Interviewer: The target is a bacterial DUF2271 domain-containing protein, possibly just one domain of it, and the binder is an 86-residue minibinder.

Target: MKHYIAPLLLVAAAAPSFAAELSVSVELPRLQVAEYHKPYVAVWIENDSNKVVSNLAVWYDLDMRNNEGEKWLKDMRQWWRRTGRNLDLPVDGMSGATRGPGTHQMRFSLEQAQLQNLPAGNYRLRVEAAREVGGRELINLPFTWPQTKATTFKQAGNSELGAISFTINP

Starting binder: MTIQELIKKLNDAIDKVADQGGAEVLDILFEIYKKLKKSGAPEKILEHVAEFEEHAMESENMSKKERKEKEKVLKKMLKDLEKMLQ

Here is the predicted structure of the unmutated complex.
């Protein structure tokens, strides 16, 4: 008569294998305006004393002749005043081209995000957009550091920015 | 444009903050900061201009009544800047 050894193979979900990282999602909404221009966007982190502790991204016209795209960076007023004017642009890993409507993802190691040695405390991720012949918008996402578990923070804009989220995977 | 010409424009722009907010003041301060940094101005002066910019930005989200009070702060910061540049 039959001799069964039925291997009961559980489909084990593979344990996720993660390097510690920060991921950021920025939605640029499709706007119903007479003339659409891709916005300049900056993403950075400040502490409770409004000091910049990390520059994550700046999307601008970096490929224009004679660095002409740099002259509009000041339209991101908080970013420019707090950090942008003191940077030597372009910066590898931070600088990029403008992007159209849609959801755009970025990933950083904790070292690239300048979080690795950050003191425990309260911070905010800031996203600023400025559009030619258009509006400006600044979004703040408060968070605490350090995080001991994967944690996601979310906010939405009202005009130039859509859904913004970031996830810290320690 | 010279620093002295920018300071003159800055004084005039501050008088308009109650009606229009601090955007013009901020733009002028950005130019002053740029020129001062390029000329090697002491860090203390650059820090004063940066604080001045923060006050101008704050006024953009204020009521007209609050902006009138902010104009007083901006005028004092201009006088302090003028002293630092003498």

Where does the binder sit?

Designer: Its second and third helices face a largely helical, positively charged patch of the target, including Lys74, Arg77, Trp80, Arg81, Arg82, Arg85 and Asn86. All structures here are models, so every effect on binding is a prediction, not a measurement.

Interviewer: What does the binder substitution E53D do?

Designer: It is predicted to be harmful. Glu53, in helix 3, forms a salt bridge with the target's Arg85, and with aspartate the model cannot place the binder reliably. The charge is unchanged, so the shorter reach may be responsible. The starting design remains the baseline.

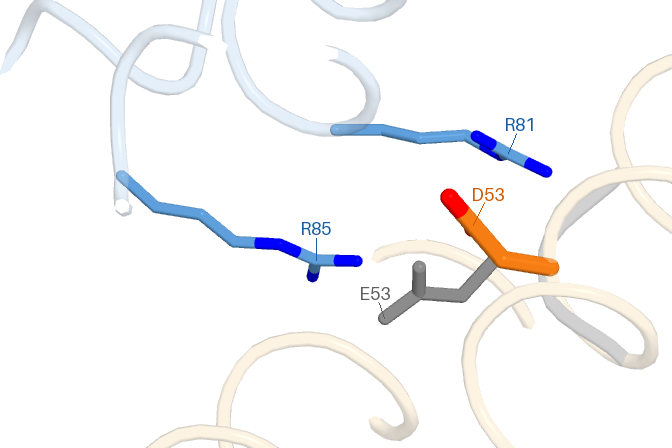
E53D near target Arg81 and Arg85, with the old side chain gray, the new one orange and target residues blue. Each close-up shows one of several predicted models, with close polar atoms joined by dashes; the description keeps to bonds found in a majority of the models.

Interviewer: How about A23Y with A50N?

Designer: The pair is predicted to be very helpful. In helix 2, Ala23 only grazes the target's Arg77, whereas tyrosine lies against it. In helix 3, Asn50 keeps alanine's backbone hydrogen bond to target Arg81 and adds one through its side chain. Binder Phe30 also gains contact with Arg77, while Met57 loses Arg81. Either substitution could supply the benefit, and both enter the baseline.

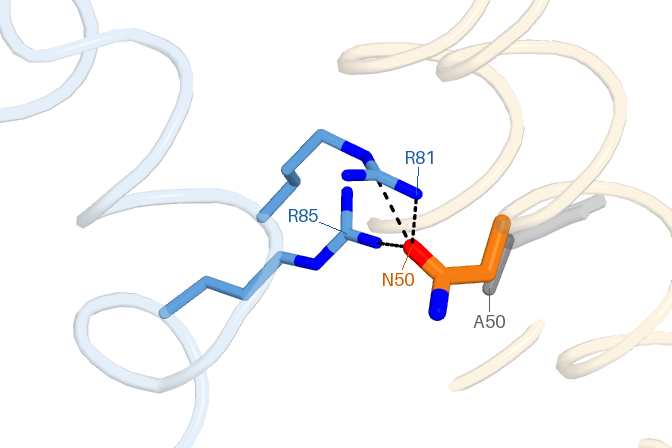
A50N beside target Arg81 and Arg85.

Interviewer: And E53Y with E54Q?

Designer: That variant is predicted to be very harmful. In the baseline, Glu53 pairs with target Arg81 and Arg85, and Glu54 with Arg81 and Arg82. Neutral replacements cannot form those salt bridges, which may be why no dependable pose emerges.

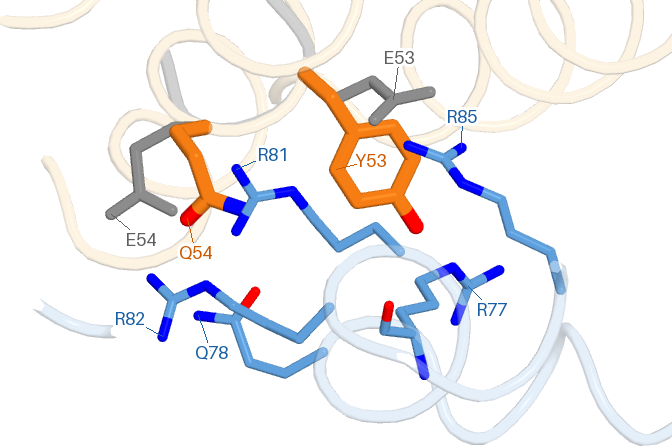
E53Y and E54Q with target Arg77, Gln78, Arg81, Arg82 and Arg85.

Interviewer: What happens with L26F and E53R?

Designer: Together they are predicted to be severely harmful, leaving the binder's placement uncertain. Leu26, in helix 2, rests against target Arg77, where phenylalanine may fit differently. Arginine at 53 would face the positive charges that glutamate attracts. The baseline stays.

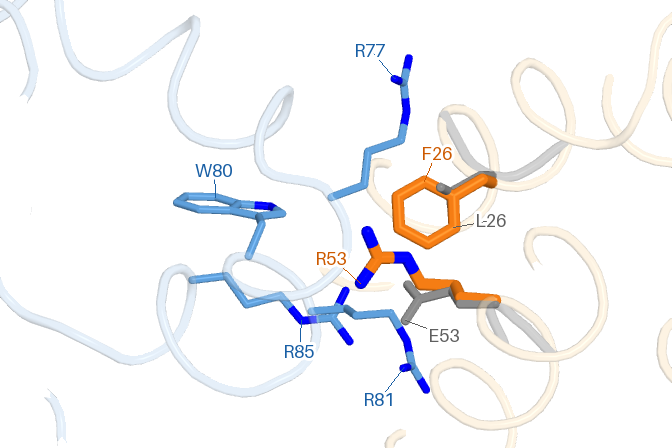
L26F and E53R with target Arg77, Trp80, Arg81 and Arg85.

Interviewer: What about Y23R and D27N?

Designer: This pair is also predicted to be very harmful. Both helix 2 residues engage target Arg77, Tyr23 by packing and Asp27 through a salt bridge. Adding a positive charge while removing a negative one plausibly explains why the model finds no convincing complex.

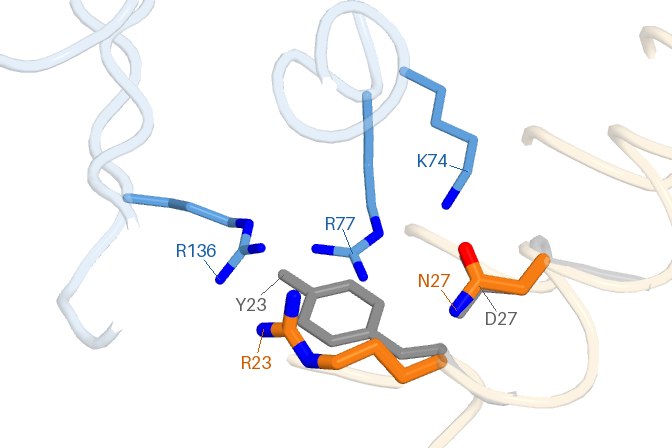
Y23R and D27N near target Lys74, Arg77 and Arg136.

Interviewer: How do Y33E, K37Q and M57A fare?

Designer: The combination is predicted to be strongly harmful, with no trustworthy pose. In helix 2, Tyr33 lies against target Arg85 and Lys37 hydrogen-bonds to Asn86. Met57, in helix 3, covers the target's Arg77 and Gln78. Lost packing may matter, but the three effects cannot be separated.

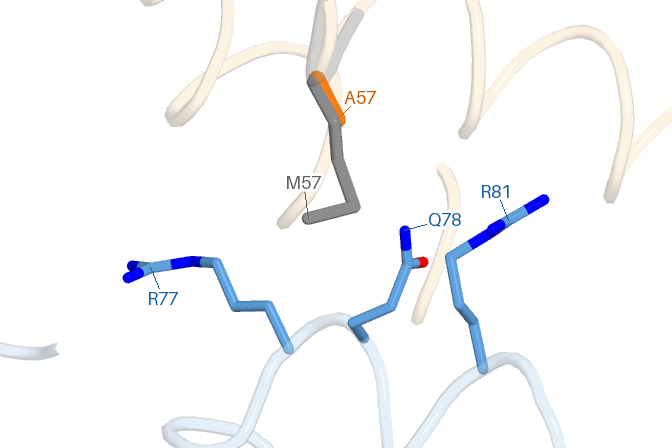
M57A near target Arg77, Gln78 and Arg81.

Interviewer: And F30W with Y33L?

Designer: These are predicted to be very harmful together. Phe30, in helix 2, nestles among the target's Lys74, Arg77, Trp80 and Arg81. Tryptophan could crowd that space, while leucine at 33 offers Arg85 no aromatic face. The binding position becomes unclear, and neither is kept.

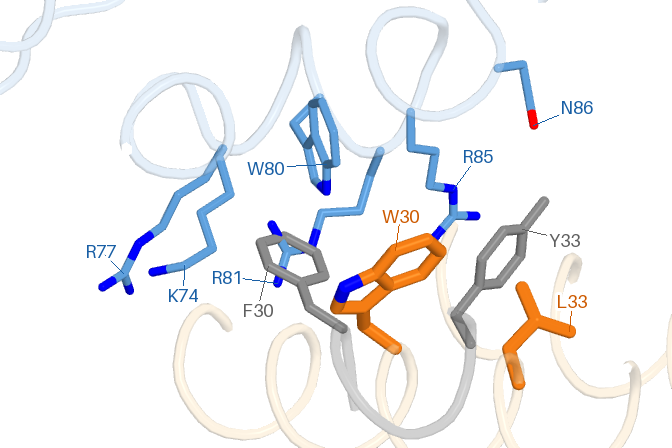
F30W and Y33L with target Lys74, Arg77, Trp80, Arg81, Arg85 and Asn86.

Interviewer: What comes of L26W, F30E and E53W?

Designer: The trio is predicted to be highly harmful, and the model settles on no reliable arrangement. It alters the packing of Leu26 and Phe30 around target Arg77 and removes Glu53's salt bridges. Glutamate at 30 might suit the basic surroundings, but its effect is hidden among two bulky additions.

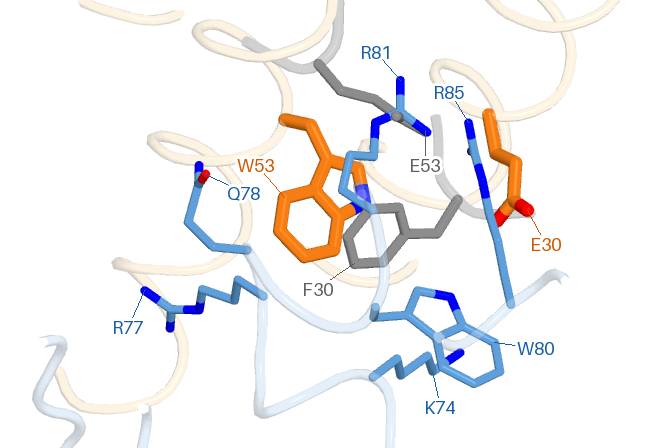
F30E and E53W with target Lys74, Arg77, Gln78, Trp80, Arg81 and Arg85.

Interviewer: How does Y33L with E54Y compare?

Designer: Against the baseline, it is predicted to be very harmful. The variant gives up Tyr33's ring against target Arg85 and Glu54's charge beside Arg81 and Arg82. Either loss could account for the unresolved pose.

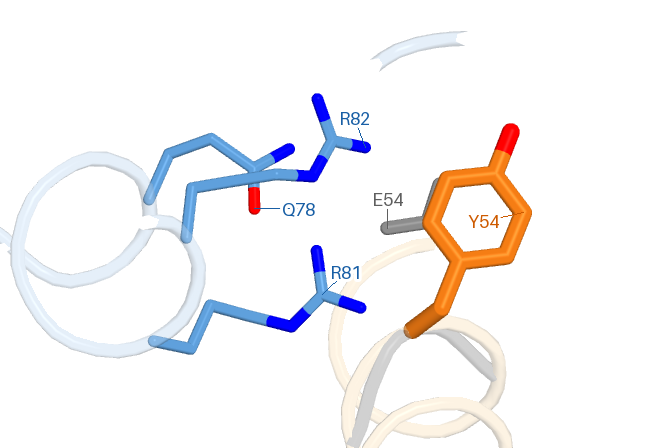
E54Y near target Gln78, Arg81 and Arg82.

Interviewer: And L26I with Y33N?

Designer: That pairing is predicted to be severely harmful. Isoleucine changes the shape presented to target Arg77, and asparagine offers Arg85 much less surface than tyrosine. No credible docking remains. The ring at 33 may matter, though it is never replaced alone.

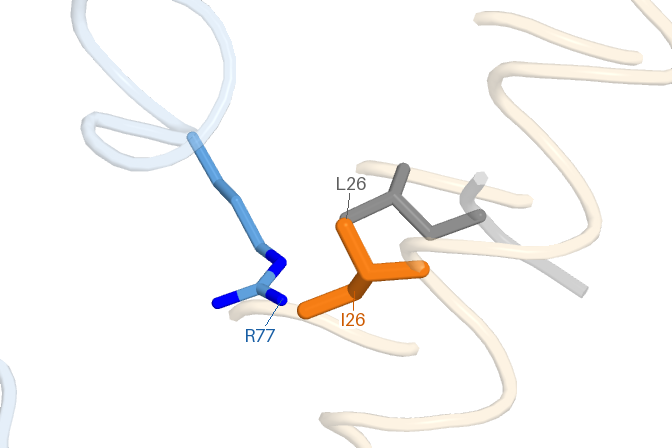
L26I beside target Arg77.

Interviewer: What does F30D do by itself?

Designer: It is predicted to be helpful and joins the baseline. Phenylalanine's broad packing gives way to a hydrogen bond with target Trp80 and a salt bridge with Arg85, suggesting that a short acid suits this spot better. Binder Leu26 now packs against Arg81 and makes a backbone hydrogen bond to it, and Tyr33 hydrogen-bonds to Asn86. Meanwhile, Asn50 and Glu54 lose their bonds to Arg81.

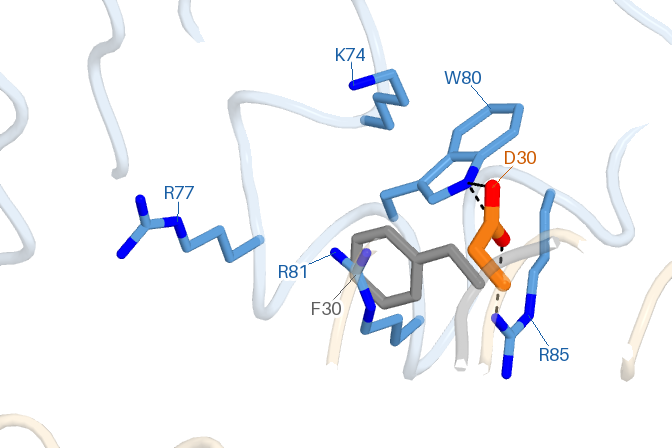
F30D among target Lys74, Arg77, Trp80, Arg81 and Arg85.

Interviewer: What about N50R with E53F?

Designer: The variant is predicted to be very harmful. Asn50 now hydrogen-bonds to target Arg85, and Glu53 forms salt bridges with Arg81 and Arg85. Introducing a cation and removing an acid there probably works against the target's charge, and the binder has no well-defined position.

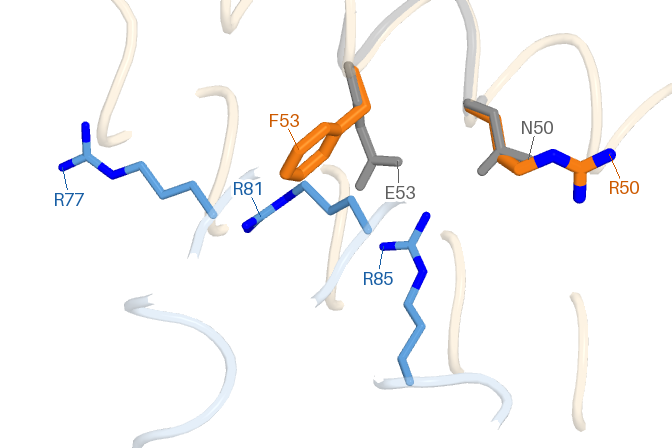
N50R and E53F near target Arg77, Arg81 and Arg85.

Interviewer: And L26E, M57D and N61P?

Designer: As a group they are predicted to be helpful, and they form the new baseline. Glu26 trades leucine's contacts with target Arg81 for salt bridges to Arg77 and Arg81. Asp57 gives up methionine's packing on Arg77 but hydrogen-bonds to Gln78 and pairs with Arg81. Binder Tyr23 and Asp27 gain bonds to Arg77, while Glu53 loses its bridge to Arg81. Position 61, in a loop, makes no lasting contact either way. Better charge matching is a likely explanation, though no substitution is isolated.

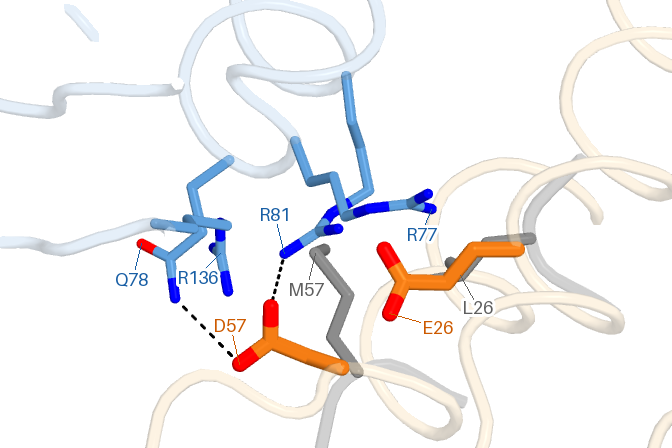
L26E and M57D with target Arg77, Gln78, Arg81 and Arg136.

Interviewer: How do V25I and H55E fare?

Designer: They are predicted to be harmful, so the baseline holds. Neither position, in helices 2 and 3 respectively, consistently touches the target before or after. The contacts do not explain this result.

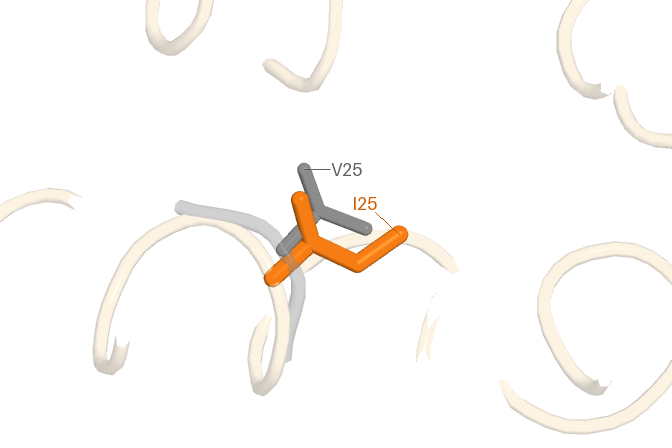
V25I, with no target residue close enough to draw.

Interviewer: What about Q20N with S59V?

Designer: This variant is predicted to be helpful and becomes the baseline. Position 20, in helix 1, has no persistent target contact with either side chain. Valine at 59, in helix 3, drops serine's hydrogen bonds to target Gln78 and Arg136. Binder Asp57 also loses Gln78, and Tyr23 its backbone bond to Arg77. These losses leave the improvement unexplained.

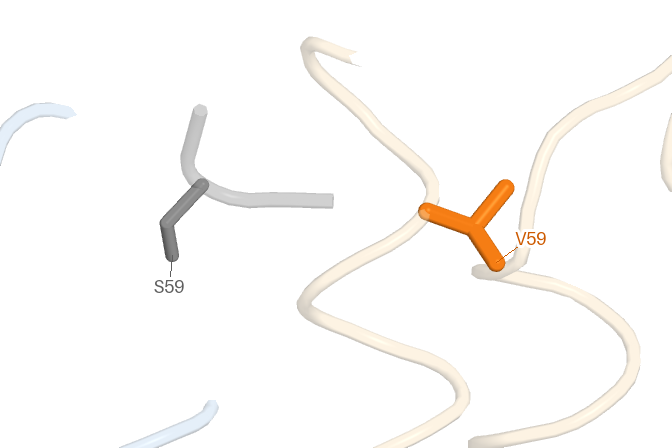
S59V, with no target residue near enough to show.

Interviewer: And E53K with D57N?

Designer: The pair is predicted to be very harmful, with no secure pose. Glu53 pairs with target Arg85, and Asp57 with Arg81 and with Arg136 on a strand. Reversing one charge and neutralizing the other would remove those attractions.

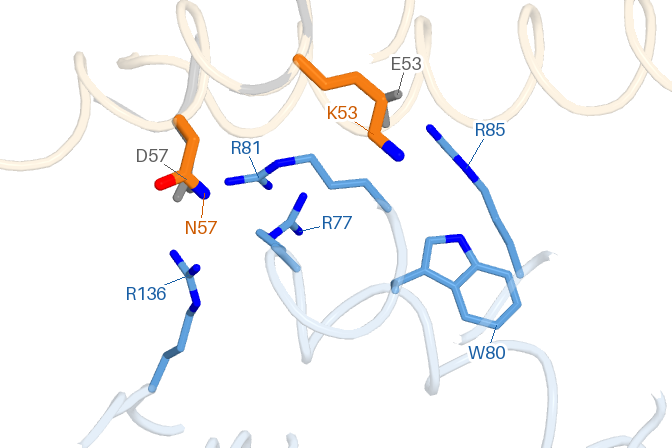
E53K and D57N with target Arg77, Trp80, Arg81, Arg85 and Arg136.

Interviewer: Which design comes out best overall?

Designer: The one carrying Q20N, A23Y, L26E, F30D, A50N, M57D, S59V and N61P. It is predicted to be far better than the start, with a confidently modeled interface.

Final binder: MTIQELIKKLNDAIDKVADNGGYEVEDILDEIYKKLKKSGAPEKILEHVNEFEEHADEVEPMSKKERKEKEKVLKKMLKDLEKMLQ

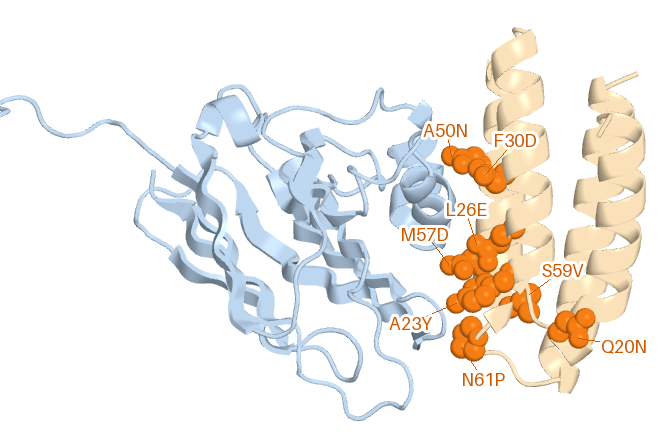
The final complex, with the target pale blue, the binder pale orange and side chains that differ from the start as orange spheres.

Interviewer: What does this target want from a binder?

Designer: The predictions favor acids positioned to meet its basic side chains. On helix 2, binder Glu26 meets target Arg81, Asp27 meets Lys74 and Arg77, and Asp30 meets Arg85 while hydrogen-bonding to Trp80. On helix 3, Glu53 pairs with Arg85, Glu54 with Arg82, and Asp57 with Arg81 and Arg136. Alongside them, the models favor aromatic rings against arginines, binder Tyr23 on Arg77 and Tyr33 on Arg85, plus a polar Asn50 bonding to Arg85.

They argue against positive charges facing this patch, neutralizing the acids or shrinking Tyr33, although that evidence comes from combined substitutions. Charge alone is not enough: the single substitutions favor aspartate over phenylalanine at 30, but the longer glutamate over aspartate at 53.